Student: The target is a Dabb family protein from Actinomycetota: MIRHTVAWKFREGVDAQTEYSVLEELSRFPEEFPAMRGWTIGPNLSDRDDTYTHAFTVDFDTEDELQAYLRSEQHEMYVATRWREVVAARAIVTLEILG

The starting antibody sequences are: VH: QVQLVQSGAEVKKPGSSVKVSCKASGGSLNKYPLGWVRQAPGQGLEWVGSVLPAFGLANYARKFQGRVTITADKSSNIAYMELTSLRFEDTAVYYCARRRKLKSSSGGFRGRGGFDVWGQGTTVTVSS VL: QSALTQPPSASGSPGQSVTISCTGTYNDNDDIDYVSWYQQHAGKVPKLMIFEDSNRPSGVPDRFSGSKSGNTASLTVSGLQAEDEADYYCSSVDSKTHRDVFGGGTKLTVL

This is the structural model for those sequences.
Amino acid sequence: MIRHTVAWKFREGVDAQTEYSVLEELSRFPEEFPAMRGWTIGPNLSDRDDTYTHAFTVDFDTEDELQAYLRSEQHEMYVATRWREVVAARAIVTLEILG
Amino acid sequence: QVQLVQSGAEVKKPGSSVKVSCKASGGSLNKYPLGWVRQAPGQGLEWVGSVLPAFGLANYARKFQGRVTITADKSSNIAYMELTSLRFEDTAVYYCARRRKLKSSSGGFRGRGGFDVWGQGTTVTVSS
Amino acid sequence: QSALTQPPSASGSPGQSVTISCTGTYNDNDDIDYVSWYQQHAGKVPKLMIFEDSNRPSGVPDRFSGSKSGNTASLTVSGLQAEDEADYYCSSVDSKTHRDVFGGGTKLTVL
Repeated sequence: MIRHTVAWKFREGVDAQTEYSVLEELSRFPEEFPAMRGWTIGPNLSDRDDTYTHAFTVDFDTEDELQAYLRSEQHEMYVATRWREVVAARAIVTLEILG
Repeated sequence: QVQLVQSGAEVKKPGSSVKVSCKASGGSLNKYPLGWVRQAPGQGLEWVGSVLPAFGLANYARKFQGRVTITADKSSNIAYMELTSLRFEDTAVYYCARRRKLKSSSGGFRGRGGFDVWGQGTTVTVSS
Repeated sequence: QSALTQPPSASGSPGQSVTISCTGTYNDNDDIDYVSWYQQHAGKVPKLMIFEDSNRPSGVPDRFSGSKSGNTASLTVSGLQAEDEADYYCSSVDSKTHRDVFGGGTKLTVL
């Protein structure tokens, strides 16, 4: 099982309305990508590190399913037309869940 | 089936505040946007704002910006709308309503569904 | 913020078809986004009749249909019945501000 985690910070100048819309859009990802399991998204609650303000994490049964999501037209269009316009910084961590 | 049950009617004086609650049963609030829509006597529907309960993040109509606060308590499955500095024209029925999911085949992440589940409404009367 | 314009009233006789329009303002250079339609009988809560321009929720009769062309959405009620007498509201989301907006409403009278 592959766990994919993305943390991000919105650009300065992104207003609350745009932040709202992006979070609502991202919350629809598990409906668009049925291979996603355990989708979790929320604000960063840490008071020790504020580099990133939000994160999502999601699991896929296989790396092939993760790659299918990353290469999908829907994902690529969202990244190119929405995500890059509103995100100042991000980190991606993808790991195998060791049982 | 999800149901939304709102708090009871309120009579308030001008300049005061009101806080209306909206409790979901039969399902969780945290997966759907929850909107607040009001209707003054003899008037149409007017969107006040919405909240994403999972984030505690709200979006407000420009008209209410600065006077309204919409929140959600995920653990109790209750959302709230607080309207301050009440005026006579704030007299209305206030509804909470859940936004439905889009059909997966409709394409794109930027679409928005309509409000498919409505609370019974809370009458707020602003009177001296 | 975009506005949605509806005629204030519409009427028809039983069995006829009536179409209610919902037009977005020109301040939005794009076509209006997905449109929803609501029915509200006097003293009742609104009911979602159409979402995503043309989709009916479960339990809504197929004589209610929605369409959209350019900046105008339409709700058509065919086979008009007495119980269709109600107020009808369109709604959409402003593409730039992501705020919901409702039309002013149309009172449908069945003659």

Tutor: All structures and binding effects here are model predictions, not experimental findings.

Student: Numbering each chain sequentially, what does heavy-chain G56D do?

Tutor: Gly56, in CDR-H2, makes no lasting contact with the target. With aspartate, computed binding goes up, and this mutant becomes the parent sequence. Asp56 makes no lasting contact either, and heavy-chain Asn59 stops resting against the target's Gln17. The contacts don't explain the gain.

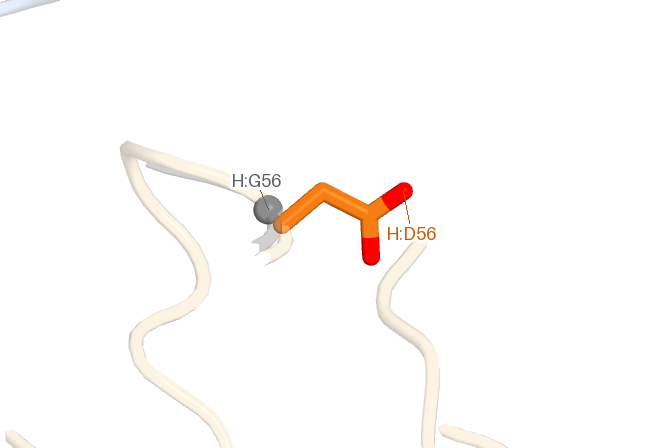
Heavy-chain G56D, with the old residue gray and the new orange; target residues, blue in these close-ups, are too distant to appear here. Only one of the repeated predictions is pictured each time, with dashes for its possible hydrogen bonds; the discussion ignores those that don't recur across predictions.

Student: And heavy-chain L52Q?

Tutor: Leu52, in the same loop, nestles against the target's helical Tyr20, Leu23 and Glu24. Computed binding goes down sharply. The antibody sits differently, with Gln52 beside the target's Gln74 and Met77. A polar amide probably serves the original, largely nonpolar patch poorly.

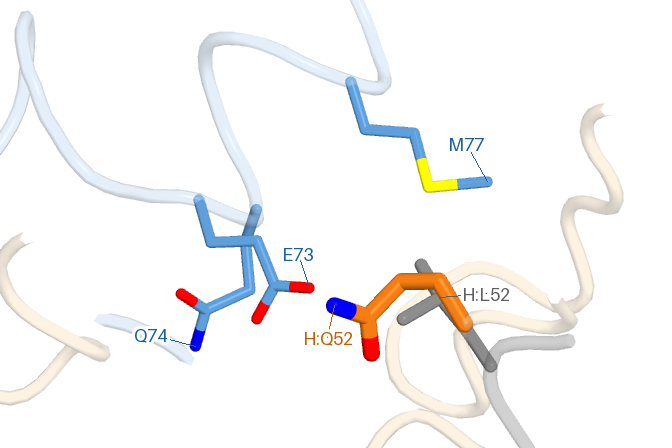
Heavy-chain L52Q, with the parent overlaid on the mutant, near target Glu73, Gln74 and Met77.

Student: What about heavy-chain G111N?

Tutor: Gly111, in CDR-H3, only grazes the target's Arg28. Computed binding holds about level, so the parent stays. Asn111 grazes Arg28 too. Heavy-chain Asn59 gains a hydrogen bond to the target's Gln17, while heavy-chain Arg112 loses one to the target's Ser21 backbone. Those changes may offset each other.

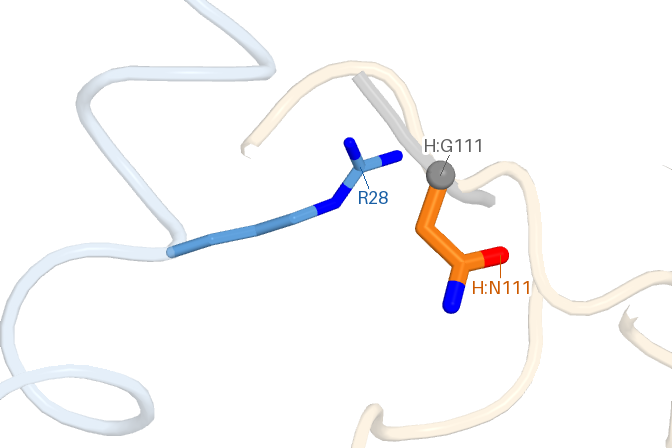
Heavy-chain G111N beside target Arg28.

Student: How does heavy-chain F109R fare?

Tutor: Phe109, in CDR-H3, lies against the target's Glu25, Phe29, Glu32, Phe33, Gln74 and Tyr78, and its backbone hydrogen-bonds to Arg28. The replacement sends computed binding down. Arg109 merely brushes Glu25, and heavy-chain Arg112 loses its bond to Ser21. Despite the glutamates, this site seems to suit an aromatic ring better than a positive charge.

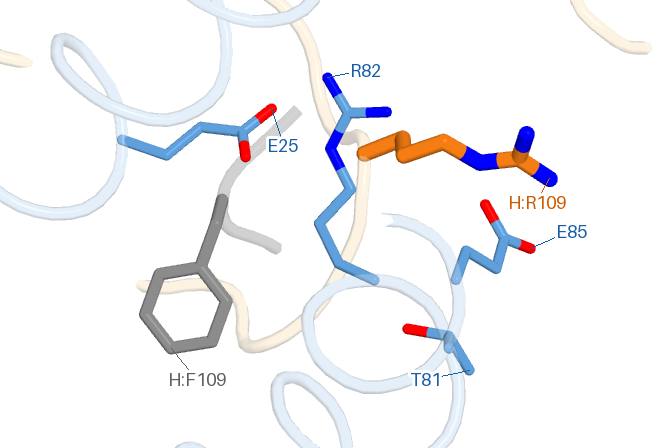
Heavy-chain F109R, with the parent overlaid on the mutant, near target Glu25, Thr81, Arg82 and Glu85.

Student: What happens with heavy-chain L52Y?

Tutor: This replaces the leucine lying against the target's Tyr20, Leu23 and Glu24. Computed binding goes far down, and no reliable arrangement of the complex emerges. The ring may be too bulky for that space.

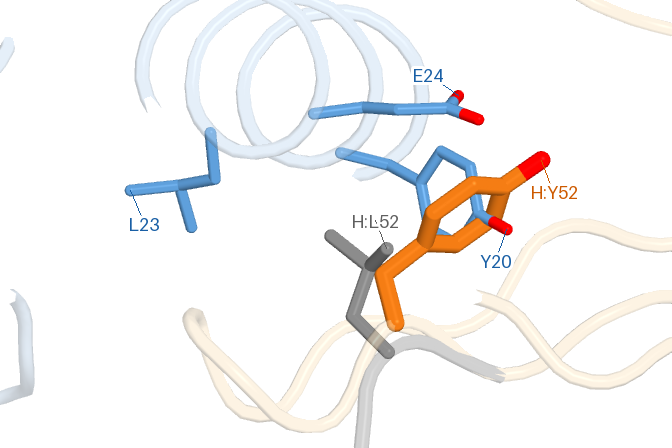
Heavy-chain L52Y, overlaid on the parent complex, with target Tyr20, Leu23 and Glu24.

Student: And heavy-chain L52I?

Tutor: Isoleucine offers that same patch leucine's size and nonpolar character. Computed binding goes down steeply, again without a trustworthy placement. Isoleucine branches closer to the backbone, so shape probably matters as well as hydrophobicity.

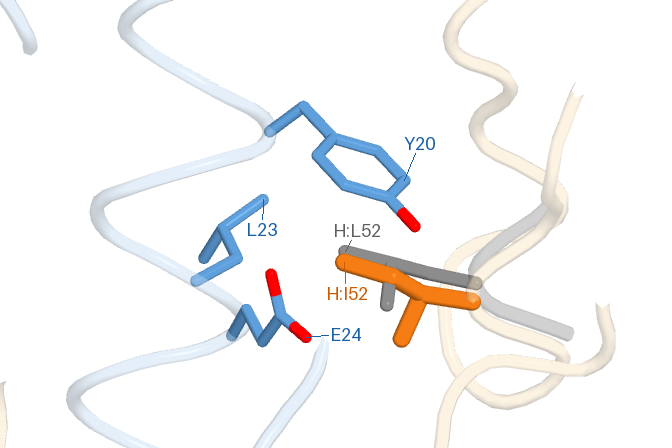
Heavy-chain L52I with target Tyr20, Leu23 and Glu24.

Student: What does heavy-chain L57Y do?

Tutor: Leu57, in CDR-H2, rests against the target's Glu19 and Tyr20. With tyrosine, computed binding goes down. Tyr57 keeps those neighbors, reaches Leu23 and hydrogen-bonds to Glu19, while light-chain Arg99 settles against the target's Gln17. The added contacts don't account for the decline, though accommodating the larger ring might carry a cost.

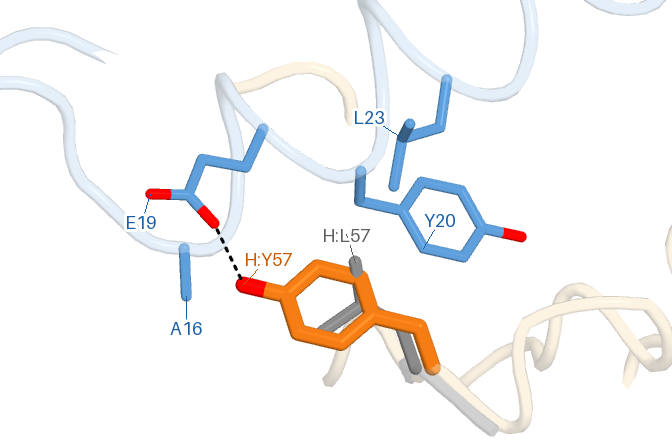
Heavy-chain L57Y with target Ala16, Glu19, Tyr20 and Leu23.

Student: How about heavy-chain A58V?

Tutor: Neighboring Ala58 has only a glancing contact with the target's Tyr20. There is a large drop in computed binding. Val58 still just skims Tyr20, but CDR-H3 contacts shift. Heavy-chain Lys101 now meets the target's Arg28 and Glu32, forming a salt bridge with the latter. Heavy-chain Leu102 leaves Arg28, and heavy-chain Phe109 loses both Glu25 and its backbone bond to Arg28. The branched side chain may disturb how the loops sit.

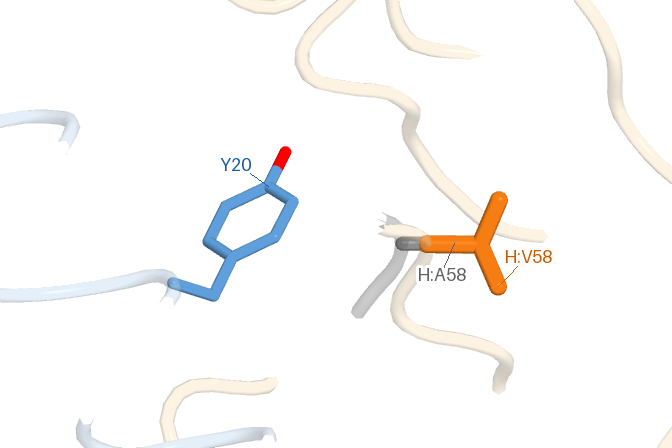
Heavy-chain A58V beside target Tyr20.

Student: And heavy-chain L52V?

Tutor: Valine puts a shorter nonpolar side chain where leucine meets the target's Tyr20, Leu23 and Glu24. Down goes computed binding, by a wide margin, and the antibody's placement is uncertain. Valine branches like isoleucine and presumably cannot reproduce leucine's fit either.

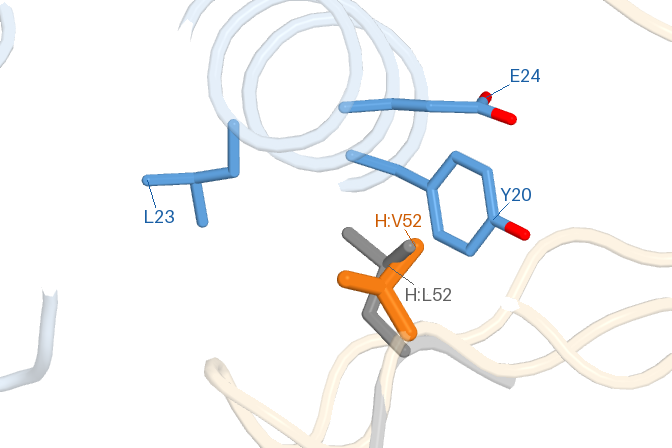
Heavy-chain L52V, overlaid on the parent complex, with target Tyr20, Leu23 and Glu24.

Student: What about heavy-chain F109Y?

Tutor: This adds a hydroxyl to the ring lying among the target's Phe29, Phe33, Tyr78 and their neighbors. Computed binding is essentially unchanged, and the parent is kept. Tyr109 retains Glu25, Phe29 and Tyr78 but gives up the other contacts. Heavy-chain Gly108 gains a backbone hydrogen bond to the target's Glu32, heavy-chain Arg112 loses its Ser21 bond, and heavy-chain Arg99 approaches the like-charged target Arg28. Given the arginine result, keeping a ring here is probably what counts.

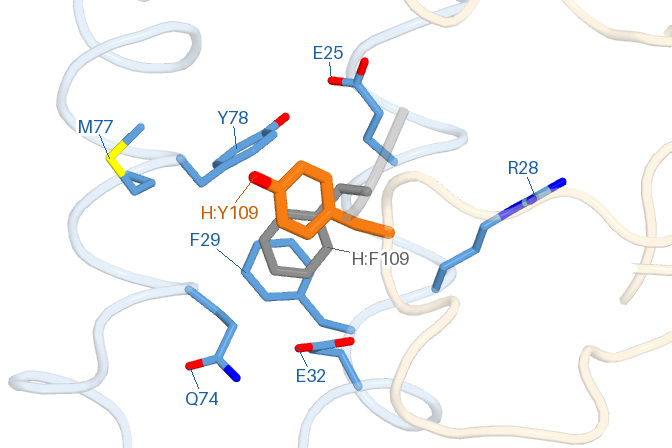
Heavy-chain F109Y with target residues including Glu25, Phe29 and Tyr78.

Student: How does heavy-chain L52S turn out?

Tutor: A small polar residue replaces the leucine against the target's Tyr20, Leu23 and Glu24. Computed binding goes down heavily. The antibody shifts, leaving Ser52 against the target's Met77. Serine likely offers too little nonpolar surface to hold the original patch.

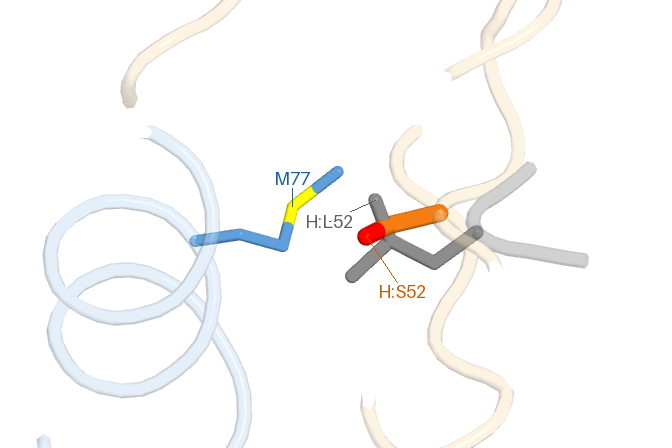
Heavy-chain L52S, with the parent overlaid on the mutant, near target Met77.

Student: And heavy-chain L52W?

Tutor: Here the largest side chain takes over leucine's place by Tyr20, Leu23 and Glu24. Computed binding goes a long way down. In a changed orientation, Trp52 meets the target's Glu32, Phe33, Gln74 and Met77. Taken together, these replacements suggest the original site needs leucine's particular size, branching and nonpolar character.

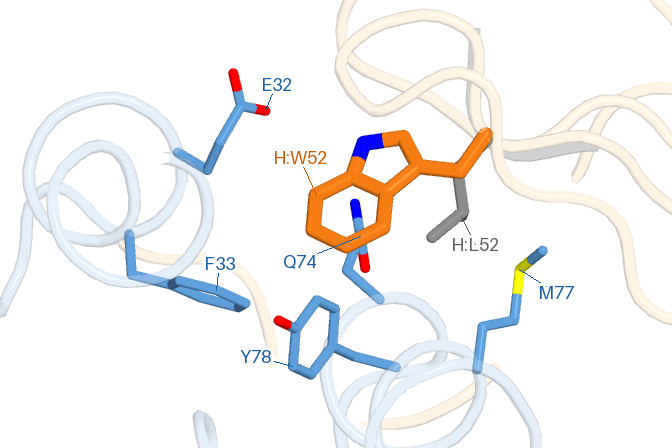
Heavy-chain L52W, with the parent overlaid on the mutant, near target Glu32, Phe33, Gln74, Met77 and Tyr78.

Student: What does heavy-chain S50V do?

Tutor: Ser50, at the start of CDR-H2, lightly touches the target's Tyr20. With valine, computed binding goes down greatly. Val50 sits more fully against Tyr20, which doesn't explain the loss by itself. As at position 58, extra bulk may crowd a snug region.

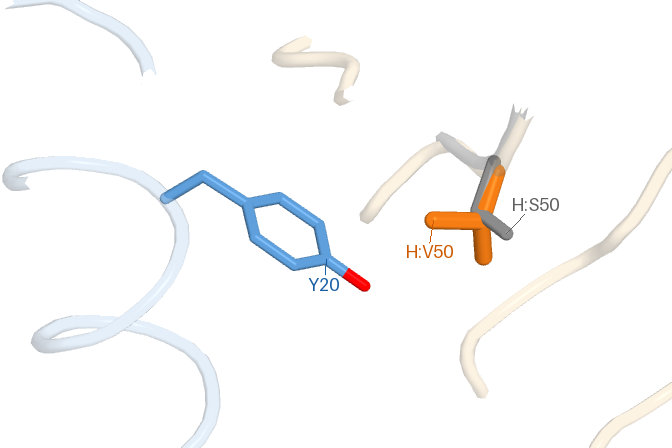
Heavy-chain S50V beside target Tyr20.

Student: What about light-chain D100E?

Tutor: Asp100, in CDR-L3, has no persistent contact with the target. Computed binding goes up, and the replacement joins heavy-chain G56D in the parent sequence. Glu100 makes no persistent contact either. Heavy-chain Leu102 trades its packing against the target's Arg28 for a backbone hydrogen bond, while heavy-chain Phe109 loses Glu25 and its own bond to Arg28. The longer side chain may adjust CDR-H3 indirectly, but the contacts give no clear explanation.

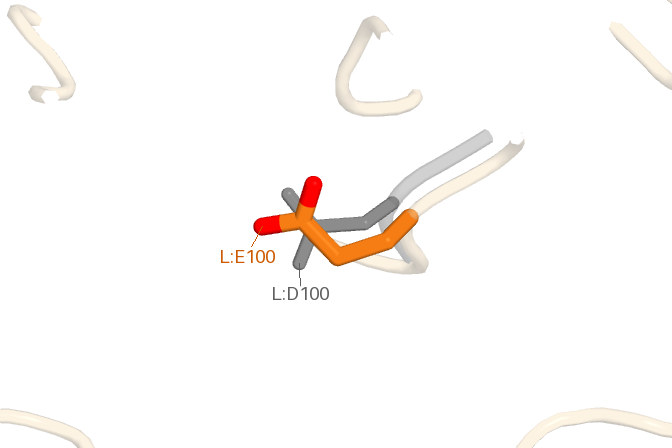
Light-chain D100E, with no target residue near enough to be drawn.

Student: And light-chain R99T?

Tutor: Next door, light-chain Arg99 just brushes the target's Gln17. Against the updated parent, computed binding goes down. Thr99 brushes Gln17 as well. Heavy-chain Leu102 returns to packing against Arg28, and the backbone bond passes back to heavy-chain Phe109. This partial reversal hints that CDR-L3 influences how CDR-H3 sits.

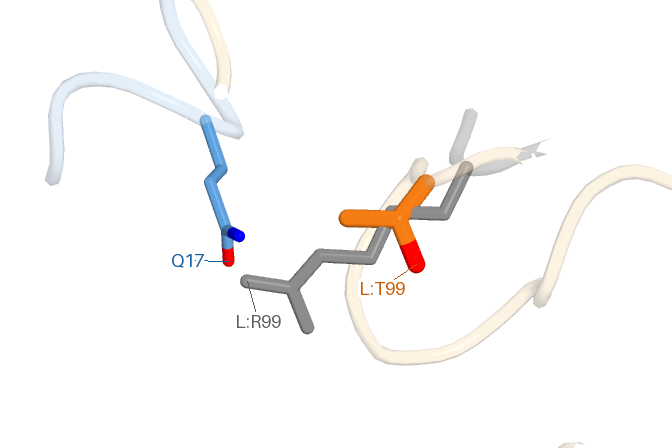
Light-chain R99T beside target Gln17.

Student: Which design comes out best overall?

Tutor: The one carrying heavy-chain G56D and light-chain D100E. Its computed binding is far above the starting design's, and its interface is predicted with moderate confidence. Its sequences are: VH: QVQLVQSGAEVKKPGSSVKVSCKASGGSLNKYPLGWVRQAPGQGLEWVGSVLPAFDLANYARKFQGRVTITADKSSNIAYMELTSLRFEDTAVYYCARRRKLKSSSGGFRGRGGFDVWGQGTTVTVSS VL: QSALTQPPSASGSPGQSVTISCTGTYNDNDDIDYVSWYQQHAGKVPKLMIFEDSNRPSGVPDRFSGSKSGNTASLTVSGLQAEDEADYYCSSVDSKTHREVFGGGTKLTVL

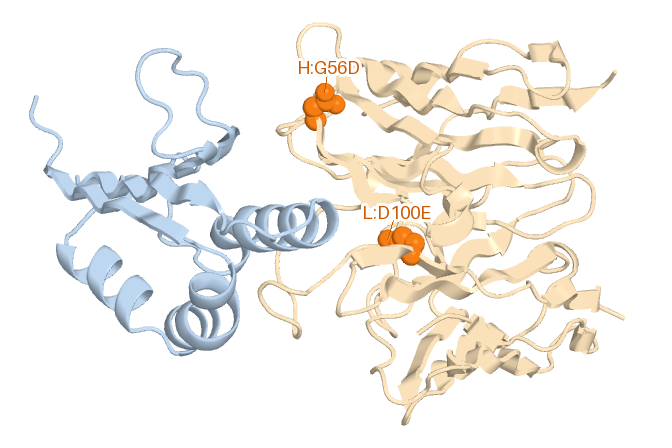
The final complex, with the target pale blue, the antibody pale orange and the replaced side chains as orange spheres.

Student: So what does this target want from a binder?

Tutor: The predictions favor leucine at heavy-chain 52, against the target's Tyr20 and Leu23. Around it, they favor leucine over tyrosine at heavy-chain 57, and small residues over valine at heavy-chain 50 and 58. Heavy-chain 109 does best with phenylalanine or tyrosine against the target's Phe29 and Tyr78.

Heavy-chain Phe55 covers the target's Leu23 and strand residues Ile41, Gly42, Pro43 and His54. Salt bridges join heavy-chain Arg99 and Arg112 to the target's Glu24, heavy-chain Lys101 to Glu31, and heavy-chain Arg110 to Glu25. No mutant replaces these antibody residues, so their importance is inferred from contacts alone.

Outside the direct contacts, the predictions favor aspartate at heavy-chain 56 and glutamate at light-chain 100, with arginine kept at light-chain 99. They argue against reshaping heavy-chain Leu52, adding bulk near the target's Tyr20, or trading the ring at heavy-chain 109 for arginine.